# Designing a nanobody against an HTH HARE-type domain

The target is a bacterial HTH HARE-type domain-containing protein.

Target sequence: MMPKSPPALKVADEVWIATALLHRENPGRPDFTVTEIVERARKEGLFQPPRPSVYVHAVQHCVANRRPNPGRHRMLFETGQSRRRLFRPGDPYDPAREGGKITPAREDIPTAYGELLDWYHSEYAGRRPPVREADPLLSLRGSGTALWSDEPADEYVRRLREGWE

Starting nanobody, numbered sequentially rather than by an antibody scheme: QVQLVESGGGLVQAGGSLRLSCAASRSGVRLLIVGWYRQAPGKQRELVADILLTGNTYYADSVKGRFTIARDNAKNTAYLQMNSLKPEDTAVYYCNAFVEDRDEEELWGQGTQVTVSS

Modelled complex:
């Protein structure tokens, strides 16, 4: 039976699936590099051709403990430079990401990957995070020191990337 | 400020070759993923080839066997060797890269015209 595909797999959901697969395949590892996530997404072949937005989402748009610029999902958690894991409810996050998406909606991903959501809720989300100390980025969230870094050029480039779909 | 500096476009006859270059403007920065996109008039921009920090590559079907992407990490430079060029390869070619030394900022080059005459 062929998996039921949504009309277009969202970039954030592609990143989430790739990262979930890495966790499942490497249960002893607490996190992965952004490059590993991108490579895993390509290996799975969820979307062709490869999209540069996958990288941007793994670096920024999906990362709960980074200030939004401008993506505000809470699907990944930054554990170090270029290192990510799936976000767990209870992890610290930038307050500007309040209400942001944590997991794919089941209807937005191919049915074959619905079991990853089951795994996430029953296995992953209930586990204590490997990193329990306050994140320095979280301690700076909402401080106002970075509020004035918005630039039109960055918005233009971001819009071009998201337009790949 | 880091910028991508592109070079190597131009006019060439069908069957000919060109080599595009894309370099970071500053040493000490690491390019994470570097890719080439192209856009012909009236068409959508398409990914031609990219290369990951690990050396893994992707090629669009239309260029496989004719184009080769490579990187020189010591120079923070990527190259697109384009052989056996065809008129349908005519487009503006854009370099795209992510730089690690900041917030992993995505950068685009200004674009370089490649014209393949029959």
């Amino acid at each position: 039976m062929m998996p039921k595909s949504p009309p277009a797999l969202k970039v954030a959901d592609e990143v989430w699936i790739a990262t979930a697969l890495l966790h499942r395949e490497n249960p002893g590892r607490p996190d992965f590099t952004v490059t590993e996530i991108v490579e895993r997404a390509r290996k799975e072949g969820l979307f062709q051709p490869p999209r540069p937005s996958v990288y941007v989402h793994a670096v920024q748009h999906c990362v709960a403990n980074r200030r939004p610029n401008p993506g505000r999902h809470r699907m990944l958690f930054e554990t170090g430079q270029s290192r990510r894991r799936l976000f767990r409810p209870g992890d610290p996050y930038d307050p500007a990401r309040e209400g942001g998406k944590i997991t794919p909606a089941r209807e937005d991903i191919p049915t074959a990957y619905g079991e990853l959501l089951d795994w996430y809720h029953s296995e992953y989300a209930g586990r204590r995070p490997p990193v329990r100390e306050a994140d320095p980025l979280l301690s700076l969230r909402g401080s106002g020191t970075a509020l004035w870094s918005d630039e039109p050029a960055d918005e233009y480039v971001r819009r071009l990337r998201e337009g790949w779909e | 400020q880091v910028q991508l500096v592109e070079s190597g476009g131009g006019l060439v006859q069908a069957g000919g070759s060109l080599r595009l270059s894309c370099a970071a403007s500053r040493s000490g920065v690491r390019l994470l993923i570097v890719g080439w996109y192209r856009q012909a008039p009236g068409k959508q921009r398409e990914l031609v080839a990219d290369i990951l920090l690990t050396g893994n590559t992707y090629y669009a079907d239309s260029v496989k066997g004719r184009f080769t992407i490579a990187r020189d990490n010591a120079k923070n430079t990527a190259y697109l060797q384009m052989n056996s060029l065809k008129p349908e390869d005519t487009a503006v070619y854009y370099c795209n890269a992510f730089v690690e030394d900041r917030d992993e900022e995505e950068l685009w080059g200004q674009g370089t015209q490649v014209t393949v005459s029959s």

All structures and binding effects here, however plausible, are computed rather than measured.

## 1. Y58A and E104D

Q: Do the binder swaps Y58A and E104D strengthen predicted binding over the starting design?

A: No, it weakens. The swaps remove an aromatic ring from CDR2 and shorten an acidic side chain in CDR3. Neither design docks convincingly, so contacts cannot explain the loss. The start remains the baseline, meaning the best design so far.

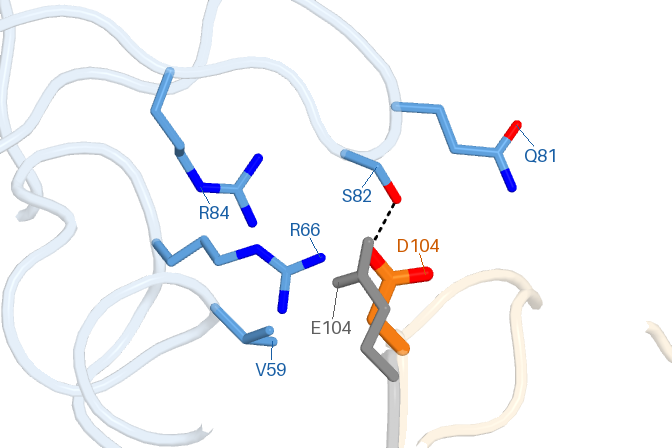
E104D near target V59, R66 and S82, with the old side chain gray, the new one orange and target residues blue. Each close-up shows one of several predicted models, with close polar atoms joined by dashes; the text counts only contacts that most of the models share.

## 2. L52V

Q: Is the L52V variant's predicted binding stronger or weaker?

A: Weaker. Valine shortens this hydrophobic CDR2 side chain, but with no reliable pose before or after, the cause is unclear.

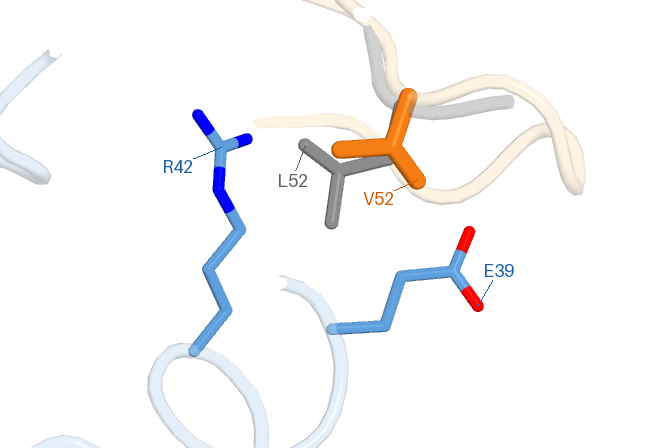
L52V near target E39 and R42, with the old binder overlaid on the new pose.

## 3. D50Y and F98V

Q: Are D50Y and F98V together predicted to be beneficial, detrimental or neutral?

A: Detrimental. CDR2 trades a charge for a ring, while CDR3 loses a ring. Placement remains uncertain, and neither swap can be blamed individually.

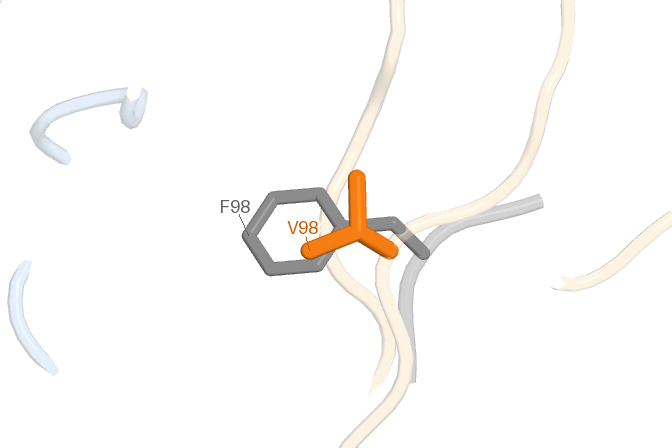
F98V, with no target residue close enough to draw.

## 4. I33L and L52F

Q: Do I33L and L52F give stronger predicted binding than the baseline?

A: Yes, far stronger, and this variant becomes the baseline. A credible pose emerges: L33 in CDR1 rests against target Y55, and F52 in CDR2 lies against target V38, E39 and R42. The broad ring plausibly suits this helical surface, formed by valine and the carbon stems of two charged residues. The swaps arrive together, so their shares of the gain are unknown.

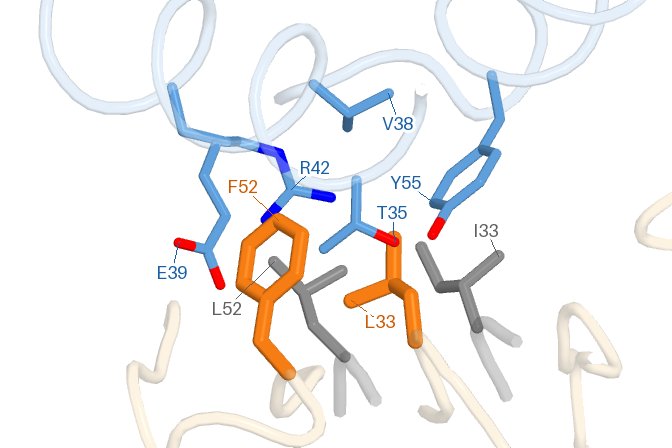
L52F and I33L with target V38, E39, R42 and Y55.

## 5. L32Q and E104I

Q: With L32Q and E104I, is modelled binding stronger or weaker?

A: Stronger, so both carry forward. In CDR3, E104 lay against target V59 and hydrogen-bonded to S82. I104 nestles against target V56, V59 and Q60, with backbone hydrogen bonds to Q60 and N69. In CDR1, Q32 only grazes target Y55, where leucine had packed.

The pose shifts. Binder F52 trades target E39 and R42 for Y55, and binder T54 loses its hydrogen bond to E39. Binder Y58 meets target R42, while binder E100 forms a salt bridge with target R66.

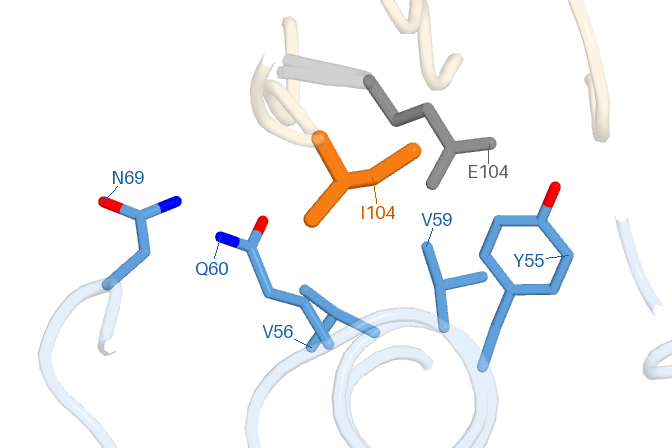
E104I among target V56, V59, Q60 and N69.

## 6. Q32L

Q: Which label fits the prediction for Q32L: beneficial, detrimental or neutral?

A: Beneficial, giving a new baseline. The restored leucine again presses against target Y55, probably suiting the ring better than polar glutamine. The pose shifts, reversing the previous variant's contact changes at binder F52, T54, Y58 and E100. Only E104I now separates this design from variant 4, so the two successive gains support isoleucine at 104.

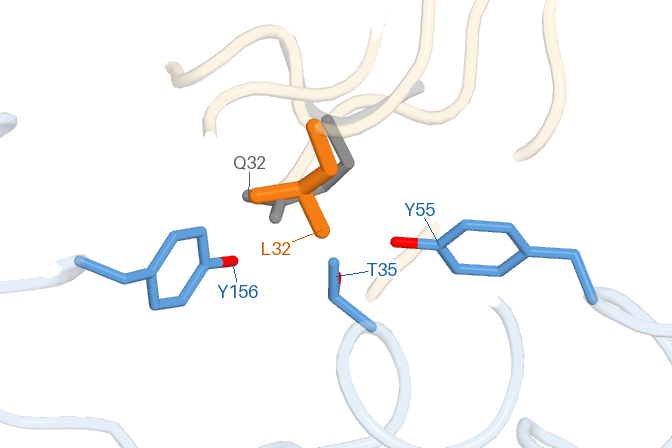
Q32L with target T35, Y55 and Y156.

## 7. D103Y

Q: Does D103Y improve on the baseline's predicted binding?

A: No, it weakens sharply. D103 in CDR3 forms a salt bridge with R66 in a target loop. Tyrosine merely brushes target N69, and the binder docks differently. Losing the charge pair is a likely cause, though added bulk may contribute.

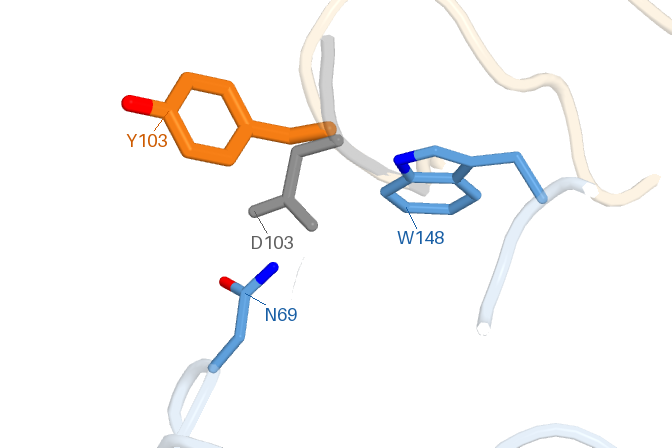
D103Y with target N69 and W148.

## 8. T54D and E100M

Q: Do T54D and E100M make computed binding stronger or weaker?

A: Much weaker. In CDR2, T54 touches and hydrogen-bonds to target E39, whereas D54 bonds to target T35. In CDR3, E100's hydrogen bond to target S82 gives way to a glancing methionine contact with V157.

As the pose shifts, binder F52 leaves target E39 and R42, and binder N56 loses its bond to E39. New packing against target T35, P52 and Y55 does not compensate. Target E39 may repel the aspartate, but neither swap is tested alone.

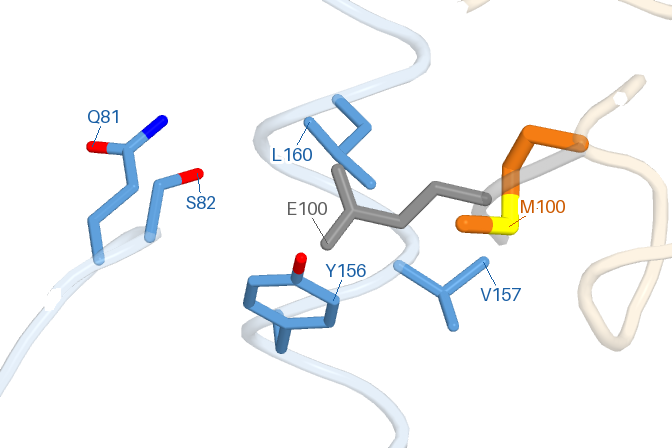
E100M with target Q81, S82 and V157.

## 9. V29F and Y58M

Q: Is the predicted effect of V29F with Y58M beneficial, detrimental or neutral?

A: Strongly detrimental. CDR1 position 29 makes no lasting contact in either form. In CDR2, Y58 rests on target P50, but M58 sits against target V38, E39 and R42 in a different pose. Aromatic rings pack well on proline, so losing that pairing may matter.

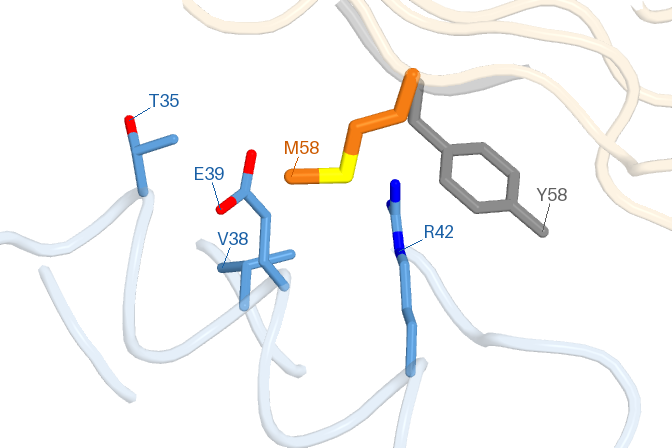
Y58M with target V38, E39 and R42.

## 10. F52I and E106L

Q: Are F52I and E106L expected to strengthen binding?

A: No, predicted binding drops steeply. In the baseline, F52 covers target T35, V38, E39 and R42, while E106 in CDR3 skims target P52 and V56. The variant has no dependable pose. The missing ring is a plausible cause, although E106L cannot be excluded.

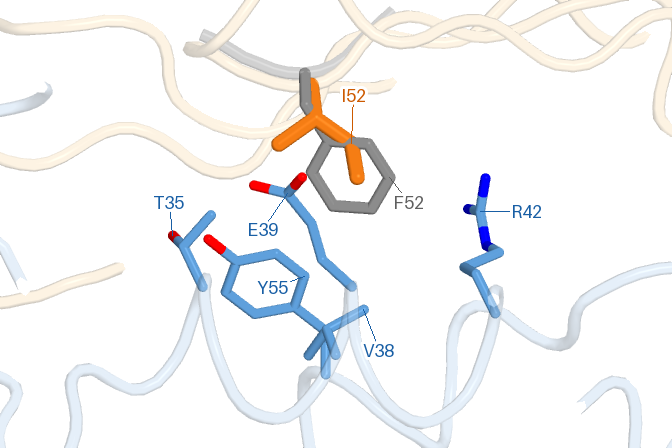
F52I overlaid on the earlier pose, beside target T35, V38, E39 and R42.

## 11. R30K

Q: Stronger or weaker: which describes predicted binding with R30K?

A: Neither; it is about equal, and the baseline stays. R30 in CDR1 scarcely reaches target V157, and lysine finds no steady partner in the shifted pose. The swap preserves the charge and appears to have little contact to lose.

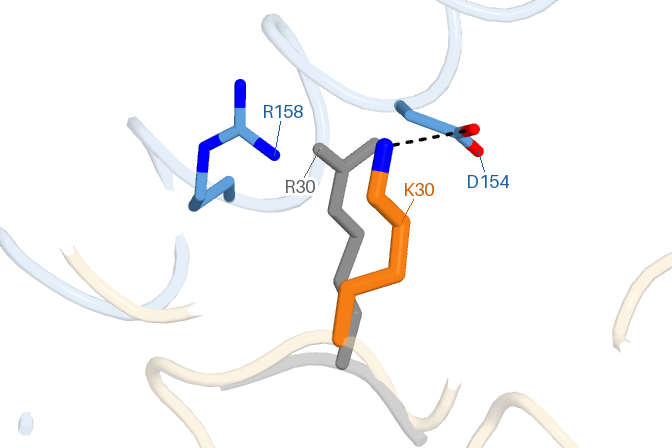
R30K with target D154 and R158.

## 12. Y58L

Q: Is Y58L modelled as beneficial, detrimental or neutral?

A: Highly detrimental. Tyrosine's contact with target P50 is replaced by leucine's with target E39 and R42, in a different pose. This single swap echoes variant 9 and suggests that hydrophobicity alone cannot replace the tyrosine.

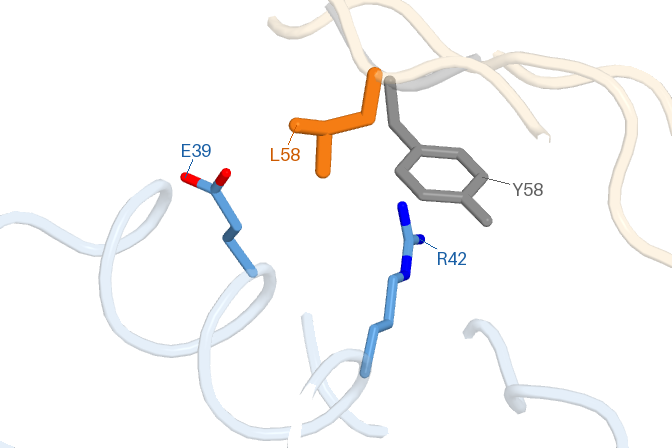
Y58L with target E39 and R42.

## 13. F52R

Q: Does F52R bring stronger predicted binding?

A: No, far weaker. Phenylalanine lies across the target helix from T35 to R42, whereas the arginine variant cannot be placed reliably. Although target E39 offers an opposite charge, arginine probably fits poorly beside the target's hydrophobic V38 and positive R42.

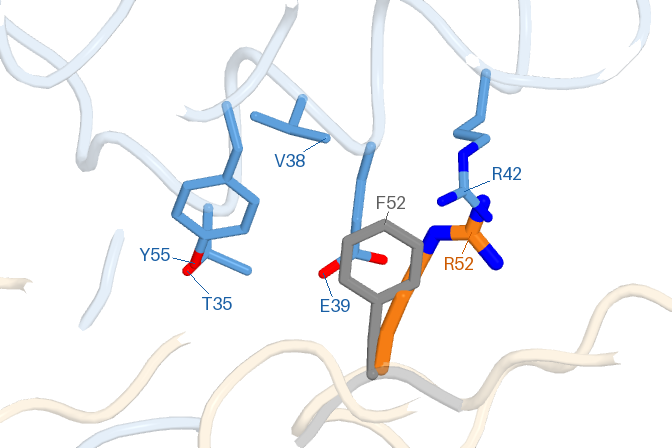
F52R overlaid on the earlier pose, near target V38, E39 and R42.

## 14. F98D

Q: Is binding expected to be stronger or weaker with F98D?

A: Much weaker. F98 in CDR3 fits against target P52, Y55 and V56, and with aspartate no convincing pose remains. A small charged group would cover less of this largely nonpolar patch and be costly to bury.

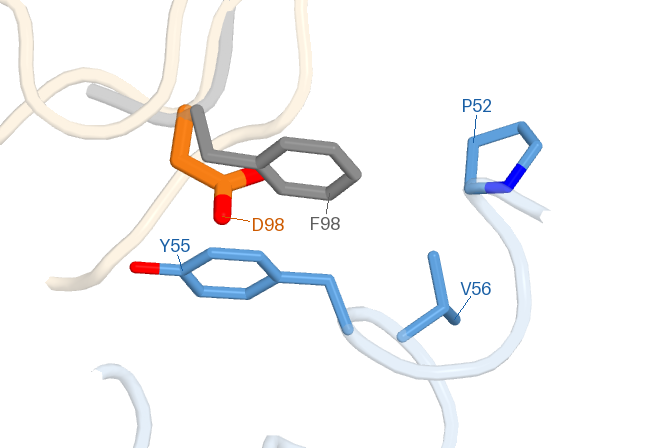
F98D overlaid on the earlier pose, facing target P52, Y55 and V56.

## 15. L53Y and I104M

Q: Beneficial, detrimental or neutral: what is predicted for L53Y with I104M?

A: Severely detrimental. L53 in CDR2 has no stable contact, and tyrosine only grazes target T35. I104 touches target V34, Y55 and V59, while methionine keeps just the last two. The shifted pose also costs binder T54 its packing against target E39. Branched isoleucine may fit better than flexible methionine, but the paired swaps leave this unresolved.

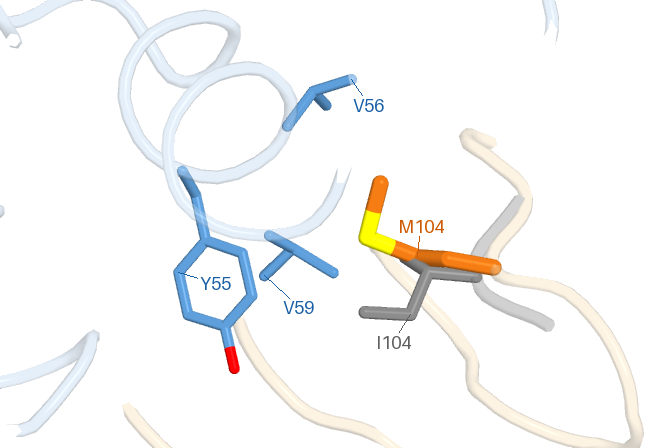
I104M with target Y55, V56 and V59.

## 16. F98D and E100M

Q: Do F98D and E100M together strengthen computed binding?

A: No, it weakens greatly. The binder docks differently, with D98 hydrogen-bonding to target S53 in place of phenylalanine's nonpolar contacts. M100 lies against target P70 and R72, whereas glutamate bonded to S82. Adding E100M thus fails to rescue F98D.

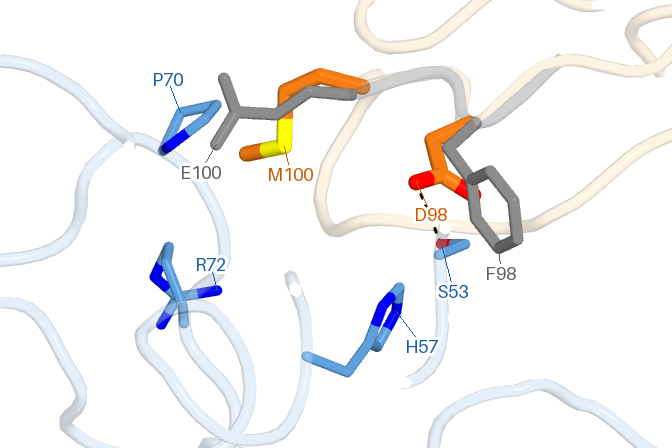
F98D and E100M with target S53, H57, P70 and R72.

## 17. L53D and E106S

Q: Is predicted binding stronger or weaker with L53D and E106S?

A: Weaker. D53 gains a faint contact with target T35, while S106 loses glutamate's light touch on target P52 and V56. The pose shifts, removing packing between binder T54 and target E39, and between binder I104 and target V34. These indirect losses may explain the decline.

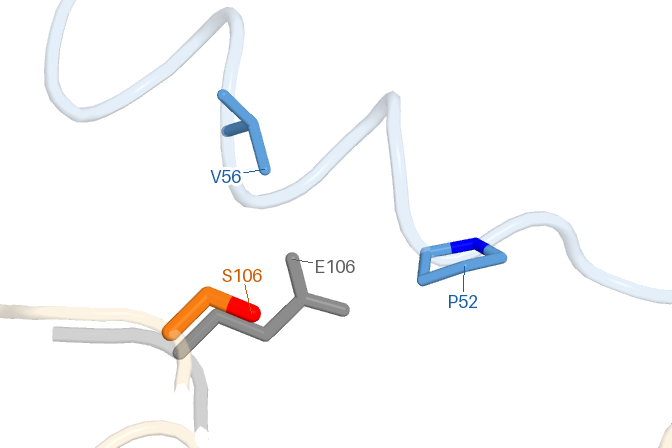
E106S with target P52 and V56.

## 18. L53I and T54S

Q: Are L53I and T54S predicted to be beneficial, detrimental or neutral?

A: Beneficial, and both join the baseline. Position 53 still has no steady target partner. In a shifted pose, S54 keeps threonine's hydrogen bond to target E39 but not its packing. These contacts do not account for the gain.

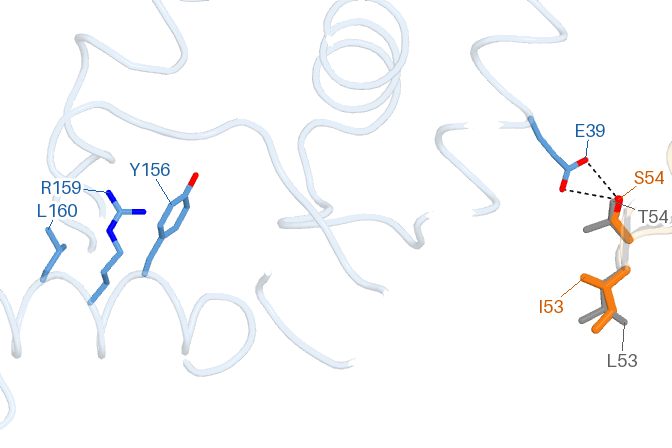
T54S and L53I with target E39, Y156, R159 and L160.

## What this target wants from a binder

Variant 18 is the best design overall. It carries I33L, L52F, L53I, T54S and E104I, has a confidently modelled interface, and is predicted to bind far better than the start.

Final sequence: QVQLVESGGGLVQAGGSLRLSCAASRSGVRLLLVGWYRQAPGKQRELVADIFISGNTYYADSVKGRFTIARDNAKNTAYLQMNSLKPEDTAVYYCNAFVEDRDIEELWGQGTQVTVSS

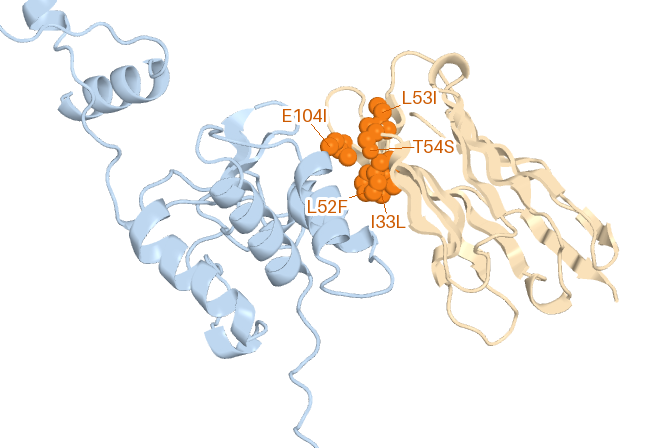
The final complex, with the target pale blue, the binder pale orange and side chains that differ from the start as orange spheres.

The predictions favor aromatic side chains at three binder positions: F52 against the target helix bearing T35, V38, E39 and R42; Y58 on target P50; and F98 on target P52, Y55 and V56. They also favor aliphatic side chains around target Y55, supplied by binder L32, L33 and I104, with I104 also reaching target V34, V59 and S82. Framework residues Y37 and L47 add contacts with target P52 and P50, respectively, though neither is varied here.

Around this core, the favored design supplies matching polar groups. Binder D103 and D50 form salt bridges with target R66 and R42, respectively, and binder S54 and N56 hydrogen-bond to target E39. Binder E100 bonds to target S82, and binder R102 has a backbone hydrogen bond with target Q81. Among these polar residues, only D103 is tested alone.

The predictions argue against arginine at binder position 52, leucine at 58, aspartate at 98, glutamine at 32 and tyrosine at 103. Acidic side chains at 53 or 54 also look unfavorable, though that evidence comes only from paired swaps.